Researcher: The target is a winged helix DNA-binding domain protein from Sphingomonadales: MVSSEFQPKGPTDLRSTISDDDRMLYLMDEISRRARRSYDLSVAELGLNRTQWRIIGLLLQEPDLTQGEIAKRLELESATIGQAVMALCKRGVTQREKTPSDGRVWKIRFTDDIKELLPQLRLAADRLHEVLWMGFKPDEKAMLRRLLDQLSKNLTIIPNAID

The starting minibinder is: GEERKEKVKKVFREVVKENPELGVSDEQLEEFFRYLDENKVSSPIALANLFGNALSDIHDEEVYNQALFEELIKRLKKLE

The two are predicted to dock like this:
């Protein structure tokens, strides 16, 4: 019925090499990059660069970290974190503190000056989210959150793909 | 205005030319200028921070260079 001799060699449509699953990853990357650039604009006017606001965001979630732990969490070199923490300390929004239980361990902590900055950071985030989630119903956001959590969990099974 | 915008672009062109290791092409720099114009960025601190972020995006790797940042701010503030 079908002769194998007549099948042409080579690709006939290179677009079919890219799956819908591939396109979803490209879209997630694009969304992440564009959201990051929007945050960058807002926080740059507050005098923060990307590394600095990432450190602030991490410390808001996990306030009791050393520079080494910050570097590990953000997957950045210790020298990079050292420079960024020094700049934040020079600005007066963070400080190094010895822990009560081990005086050789220095934690990075907020000063009271962060209190003037936090509302402005919150506002910047709120402006992004107001646009980003426009047109979503609450149940649609909840569903998306659940699906993204599942994708994130699946990736932890693939050790080097996440790094 | 427009005269200040051109002076700002000149500063960035000079810094990129003086620091070829930054690996910024003319096309990437013009894209950065369009980004600044579209978003009406004018303060020296914001301009310098956003350039550092652009370098990270260009290299697909987080780049942090405090000395470059401070030099950019110094030159950009002279335009005020």
């Amino acid at each position: 019925m079908v002769s194998s001799e007549f099948q042409p060699k080579g690709p006939t449509d290179l677009r079919s090499t890219i799956s819908d699953d591939d396109r979803m990853l490209y879209l997630m990357d694009e969304i992440s990059r564009r959201a990051r650039r929007s945050y960058d604009l807002s926080v740059a006017e507050l005098g923060l660069n990307r590394t600095q606001w990432r450190i602030i965001g991490l410390l808001l979630q996990e306030p009791d970290l050393t520079q080494g732990e910050i570097a590990k969490r953000l997957e950045l070199e210790s020298a990079t974190i050292g420079q960024a923490v020094m700049a934040l300390c020079k600005r007066g929004v963070t400080q190094r503190e010895k822990t009560p239980s081990d005086g050789r361990v220095w934690k990075i902590r907020f000063t009271d000056d962060i209190k003037e900055l936090l509302p402005q950071l919150r506002l910047a985030a709120d402006r992004l989210h107001e646009v980003l989630w426009m047109g979503f119903k609450p149940d649609e956001k909840a569903m998306l959150r659940r699906l993204l959590d599942q994708l994130s969990k699946n990736l932890t099974i693939i050790p080097n793909a996440i790094d | 205005g427009e005269e200040r915008k051109e002076k700002v672009k000149k500063v960035f062109r000079e810094v990129v030319k003086e620091n070829p290791e930054l690996g910024v092409s003319d096309e990437q720099l013009e894209e950065f200028f369009r980004y600044l114009d579209e978003n009406k960025v004018s303060s020296p601190i914001a301009l310098a921070n956003l350039f550092g972020n652009a370098l990270s995006d260009i290299h697909d790797e987080e780049v942090y260079n405090q000395a470059l940042f401070e030099e950019l701010i110094k030159r950009l503030k002279k335009l005020e």

Modeller: All structures and outcomes here are computed, not measured.

Researcher: How would binding shift with Y35Q, L50H and E62K? Binder Tyr35 contacts target Arg37 and Leu41, Leu50 rests on target Asp40, Leu41 and Ala44, and Glu62 hydrogen-bonds to target Thr51 and pairs with Arg54.

Modeller: It would probably weaken sharply, and no reliable pose emerges. Lysine facing the target's Arg54 may turn attraction into repulsion, though lost hydrophobic packing could matter too.

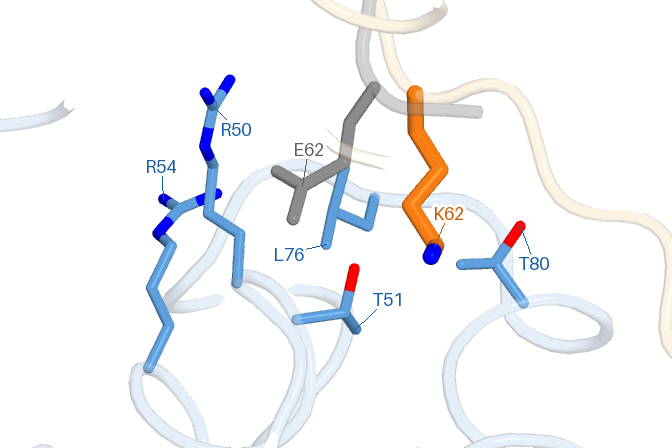
E62K overlaid on the earlier pose near target Thr51 and Arg54, with the old side chain gray, the new orange and target residues blue. In every panel, a dashed line is a polar contact in that particular model; some don't hold up in repeat predictions, and the text doesn't count them.

Researcher: How does N39I, E62Q and Q66Y compare with the running best? Asn39 touches target Leu41, Glu62 holds target Thr51 and Arg54, and Gln66 grazes target Gln83 and Ala87.

Modeller: Predicted binding is far worse, with no dependable placement. Glutamine cannot keep Glu62's salt bridge, which is one possible cause.

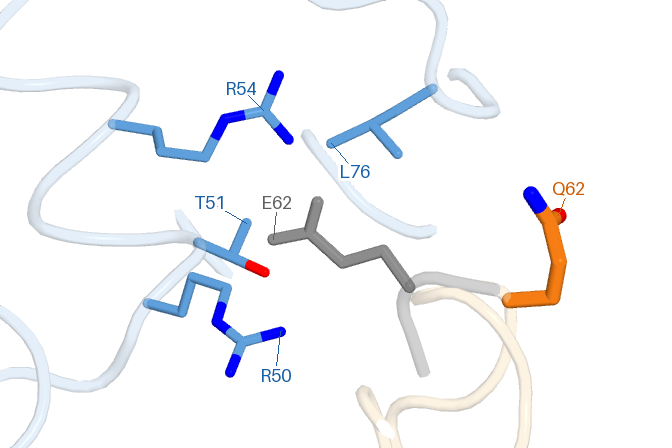
E62Q overlaid on the earlier pose near target Thr51 and Arg54.

Researcher: Is E2K, Y35K and K77E better, worse or the same? Of these, only Tyr35 steadily touches the target, at Arg37 and Leu41.

Modeller: Much worse in the prediction, and the pose is uncertain. Lysine likely suits neither the target's greasy Leu41 nor its positive Arg37.

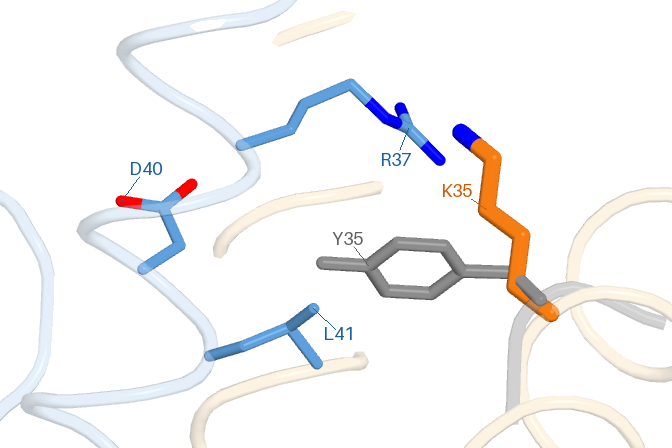
Y35K overlaid on the earlier pose near target Arg37 and Leu41.

Researcher: Is N39Y with D57E a gain or a loss? Asn39 meets target Leu41, and Asp57 forms salt bridges with target Arg36, Arg37 and Arg50.

Modeller: Seemingly a large loss, without a trustworthy pose. Glutamate keeps the charge, so its extra length or the tyrosine's bulk may be responsible.

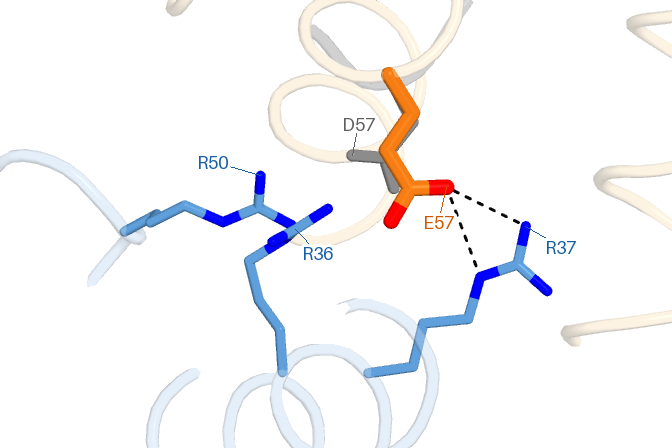
D57E beside target Arg36, Arg37 and Arg50.

Researcher: What would Y35H, N65Q and E70M do? Tyr35 lies against target Arg37 and Leu41, while Asn65 and Glu70 just brush target Gln83 and Lys90, respectively.

Modeller: Binding would likely weaken greatly, and the binder finds no convincing position. Histidine's smaller, more polar ring may cover the target's Leu41 poorly.

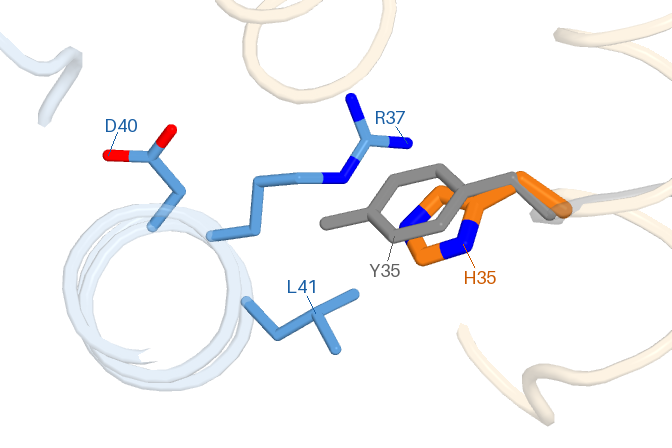
Y35H overlaid on the earlier pose near target Arg37 and Leu41.

Researcher: How does the binder compare after L47I, G52I and D60G? None of the old residues steadily contacts the target.

Modeller: It is predicted to bind better and becomes the running best. Ile52 grazes the target's Asn49, which also gains a hydrogen bond from binder Asn49 and packing from binder Asn53, while Glu62 loses some contact with target Thr51. Replacing glycine may steady the binder's third helix, though no edit is isolated.

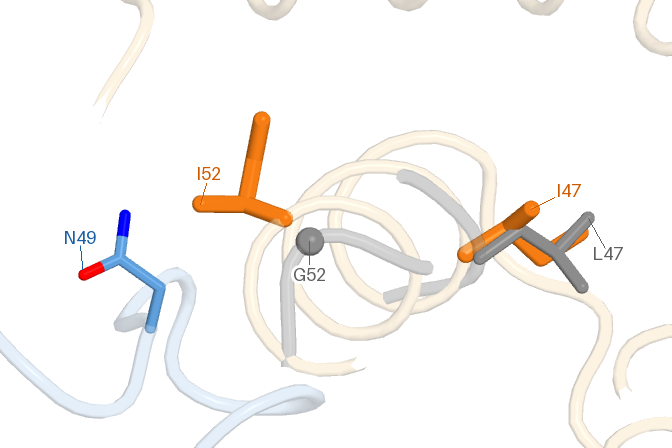
G52I and L47I with target Asn49.

Researcher: Is V41I, N53R and E62K better, worse or the same? Val41 skims target Leu41, Asn53 packs against target Asn49 and hydrogen-bonds to the Arg50 backbone, and Glu62 pairs with target Arg54.

Modeller: Far worse by prediction, with no reliable pose. Two new positive charges near the target's Arg50 and Arg54 are plausibly repelled.

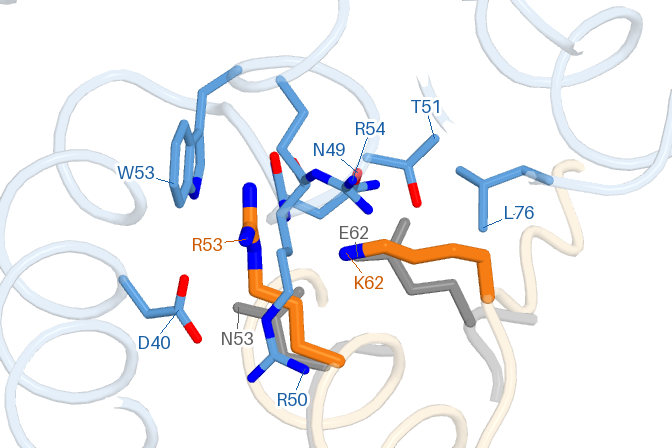
E62K and N53R overlaid on the earlier pose near target Arg50 and Arg54.

Researcher: Is I45A with I52K a gain or a loss? Ile45 rests on target Gly47, and Ile52 lightly touches target Asn49.

Modeller: A heavy predicted loss, leaving the placement unresolved. Such modest contacts hardly explain it, though lysine may fit badly at the interface.

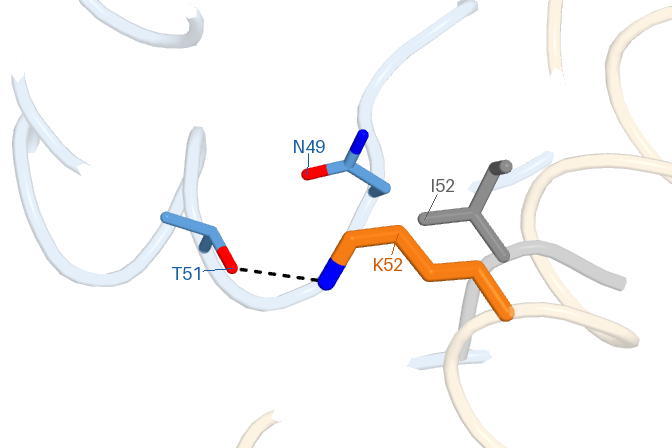
I52K beside target Asn49 and Thr51.

Researcher: How would binding shift with G23K, I45E and Y64Q? Gly23 has no steady contact, Ile45 meets target Gly47, and Tyr64 hydrogen-bonds to target Asn49 and Gln52 while covering Thr51, Thr80, Gln83 and Ala84.

Modeller: It would probably strengthen, and all three edits carry forward. Gln64 hydrogen-bonds to target Asn49 and Thr51 and packs against Thr80 and Ala84, while Lys23 and Glu45 make no lasting contact. A flexible amide may suit this largely polar patch, but the credit cannot be divided.

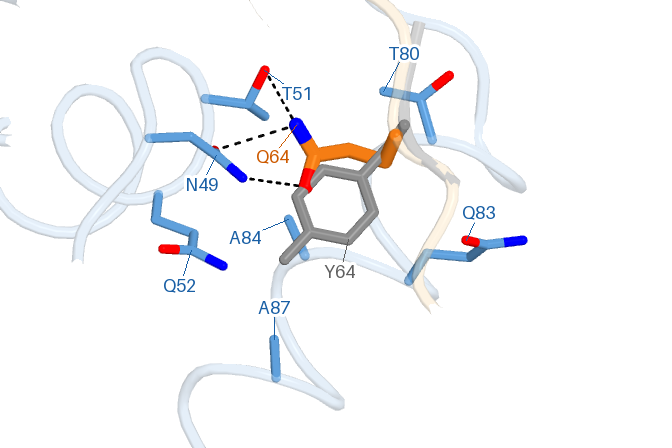
Y64Q among target Asn49, Thr51, Thr80 and Ala84.

Researcher: How does Y35W, D57E and E70L compare? Tyr35 sits on target Leu41, Asp57 bridges target Arg37 and Arg50, and Glu70 now pairs with target Lys90.

Modeller: Modelled binding is worse. Trp35 reaches target Arg37 as well as Leu41, but Glu57 keeps only the Arg50 bridge and Leu70 loses contact. Two missing salt bridges probably outweigh the added packing.

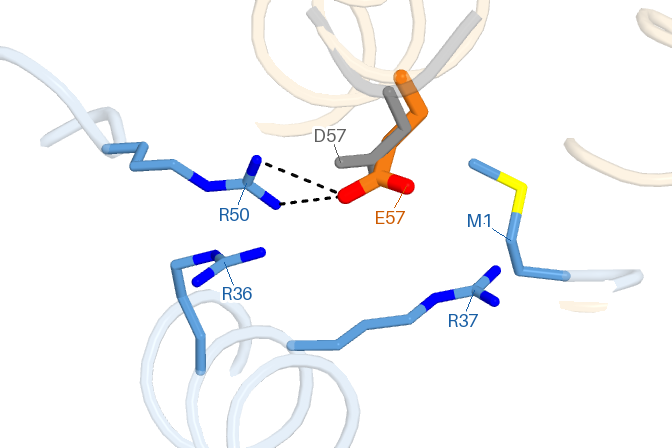
D57E with target Arg36, Arg37 and Arg50.

Researcher: Is E62Y, Q64N and N65T better, worse or the same? Glu62 holds target Thr51 and Arg54, Gln64 bonds to target Asn49 and Thr51, and Asn65's backbone bonds to target Gln83.

Modeller: Much worse, as computed. Thr65 keeps the backbone bond, but Tyr62 disengages and Asn64 only grazes target Gln83. The loop seems to lose two anchors, one needing charge and the other reach.

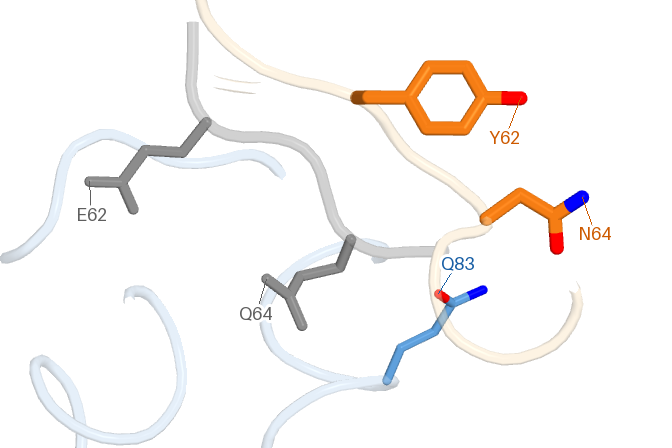
Q64N and E62Y near target Gln83, with the old binder overlaid on the new pose.

Researcher: Is Y35R with E45N a gain or a loss? Tyr35 covers target Leu41, and Glu45 has no steady partner.

Modeller: A large loss in the prediction. Asn45 remains free, while Arg35 leaves target Leu41 and lies against Arg37, likely trading hydrophobic contact for repulsion.

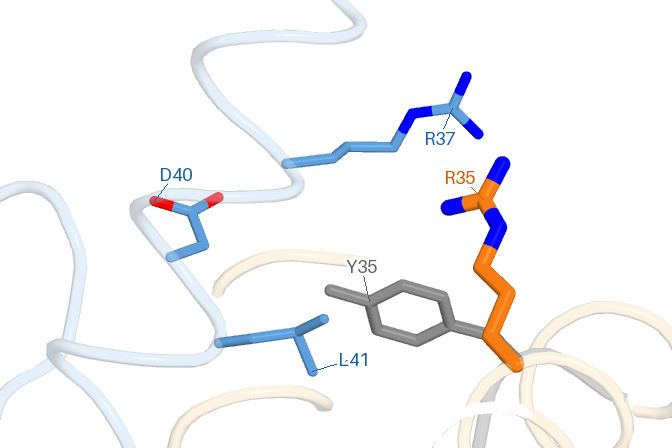
Y35R near target Arg37, Asp40 and Leu41.

Researcher: What would N49D, L50R and V63R do? Binder Asn49 contacts target Gly47, Leu48 and Asn49, Leu50 sits on target Asp40, Leu41 and Ala44, and Val63 brushes target Thr51 and Thr80.

Modeller: Binding would likely fall steeply, and no credible pose appears. Burying charges where neutral side chains packed is probably costly.

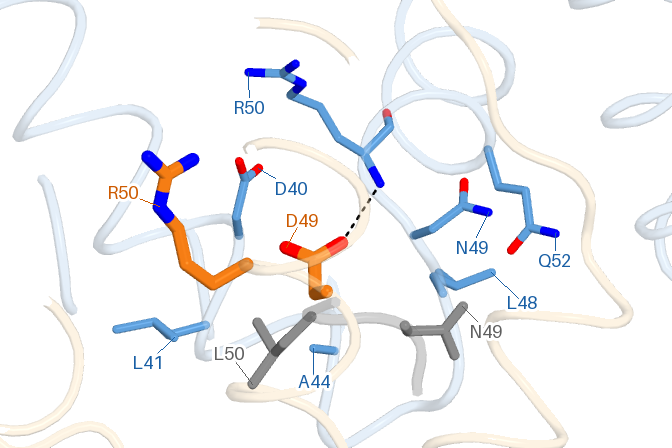
N49D and L50R near target Leu41, Ala44, Leu48 and Asn49.

Researcher: How does the binder compare after E45V and F69I? Neither old residue steadily touches the target.

Modeller: It is expected to bind better and becomes the running best. Val45 grazes target Ala44 and Gly47, and Ile69 grazes target Asn49, against which binder Ile52 and Asn53 now pack. Binder Asn49 loses its bond to target Gly47, but compact hydrophobic side chains may let the surfaces settle closer.

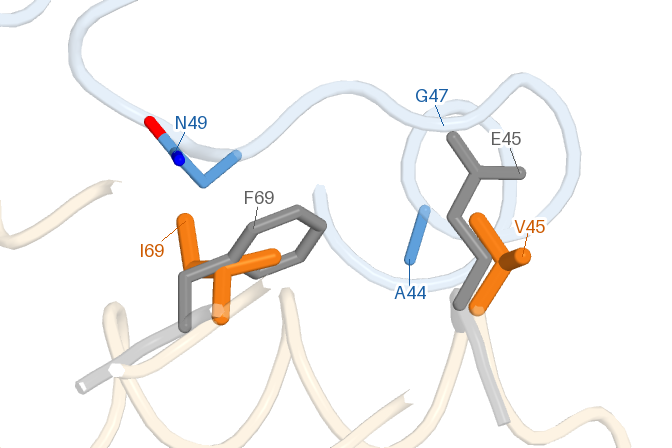
E45V and F69I near target Ala44, Gly47 and Asn49.

Researcher: Is Y35F, N49T and Q64S better, worse or the same? Tyr35 meets target Leu41, and binder Asn49 and Gln64 both hydrogen-bond to the target's Asn49.

Modeller: Predicted to be worse. Phe35 keeps target Leu41, Thr49 adds packing on target Ala44, and Ser64 bonds to the target's Thr80 backbone. Both hydrogen bonds to target Asn49 vanish, probably because the shorter side chains cannot reach.

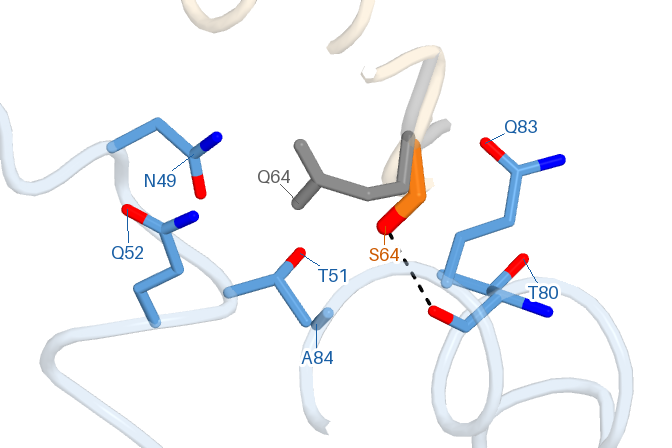
Q64S near target Asn49, Thr80 and Gln83.

Researcher: Is V45Y, E62Q and Q64L a gain or a loss? Val45 skims target Ala44 and Gly47, Glu62 holds target Thr51 and Arg54, and Gln64 bonds to target Asn49.

Modeller: A large predicted loss. Tyr45 only grazes target Ala44, Gln62 keeps target Thr51 but loses the salt bridge, and Leu64 packs on target Gln83 and Ala84 without a hydrogen bond. Packing apparently cannot replace those polar links.

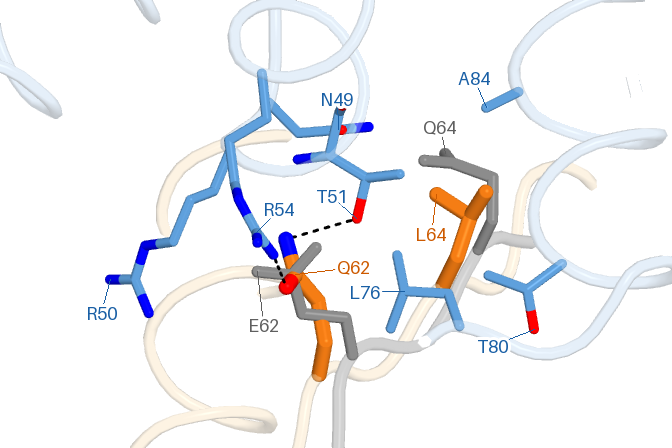
E62Q and Q64L near target Asn49, Thr51, Arg54 and Ala84.

Researcher: Which design is best overall?

Modeller: The one carrying G23K, I45V, L47I, G52I, D60G, Y64Q and F69I, predicted to bind far better than the start: GEERKEKVKKVFREVVKENPELKVSDEQLEEFFRYLDENKVSSPVAIANLFINALSDIHGEEVQNQALIEELIKRLKKLE

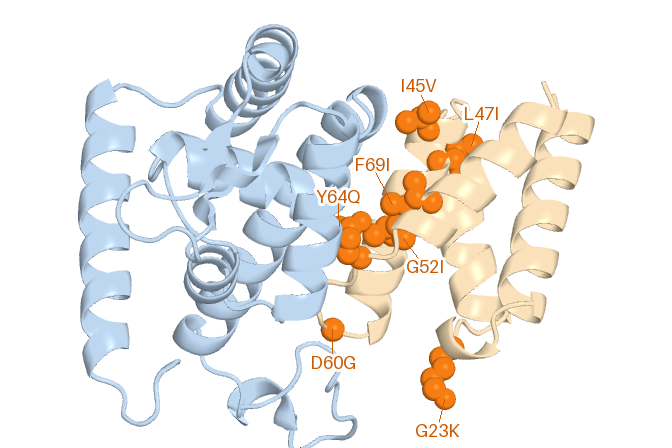
The final complex, with the target pale blue, the binder pale orange and changed side chains as orange spheres.

Researcher: What does this target want from a binder?

Modeller: Since edits came in groups, each preference is an inference. The predictions favor acids facing the target's basic residues: Asp57 for Arg36, Arg37 and Arg50, Glu62 for Arg54, and Glu70 for Lys90. They favor binder Tyr35 and Leu50 covering target Leu41, and neutral amides at binder positions 49, 53 and 64, hydrogen-bonding around the target's Asn49 and Arg50. Compact hydrophobic residues suit binder positions 45, 52 and 69. They disfavor positive charge near the target's arginines, removing the charge at 62, lengthening Asp57, making Leu50 polar, and shortening Gln64 or removing its amide.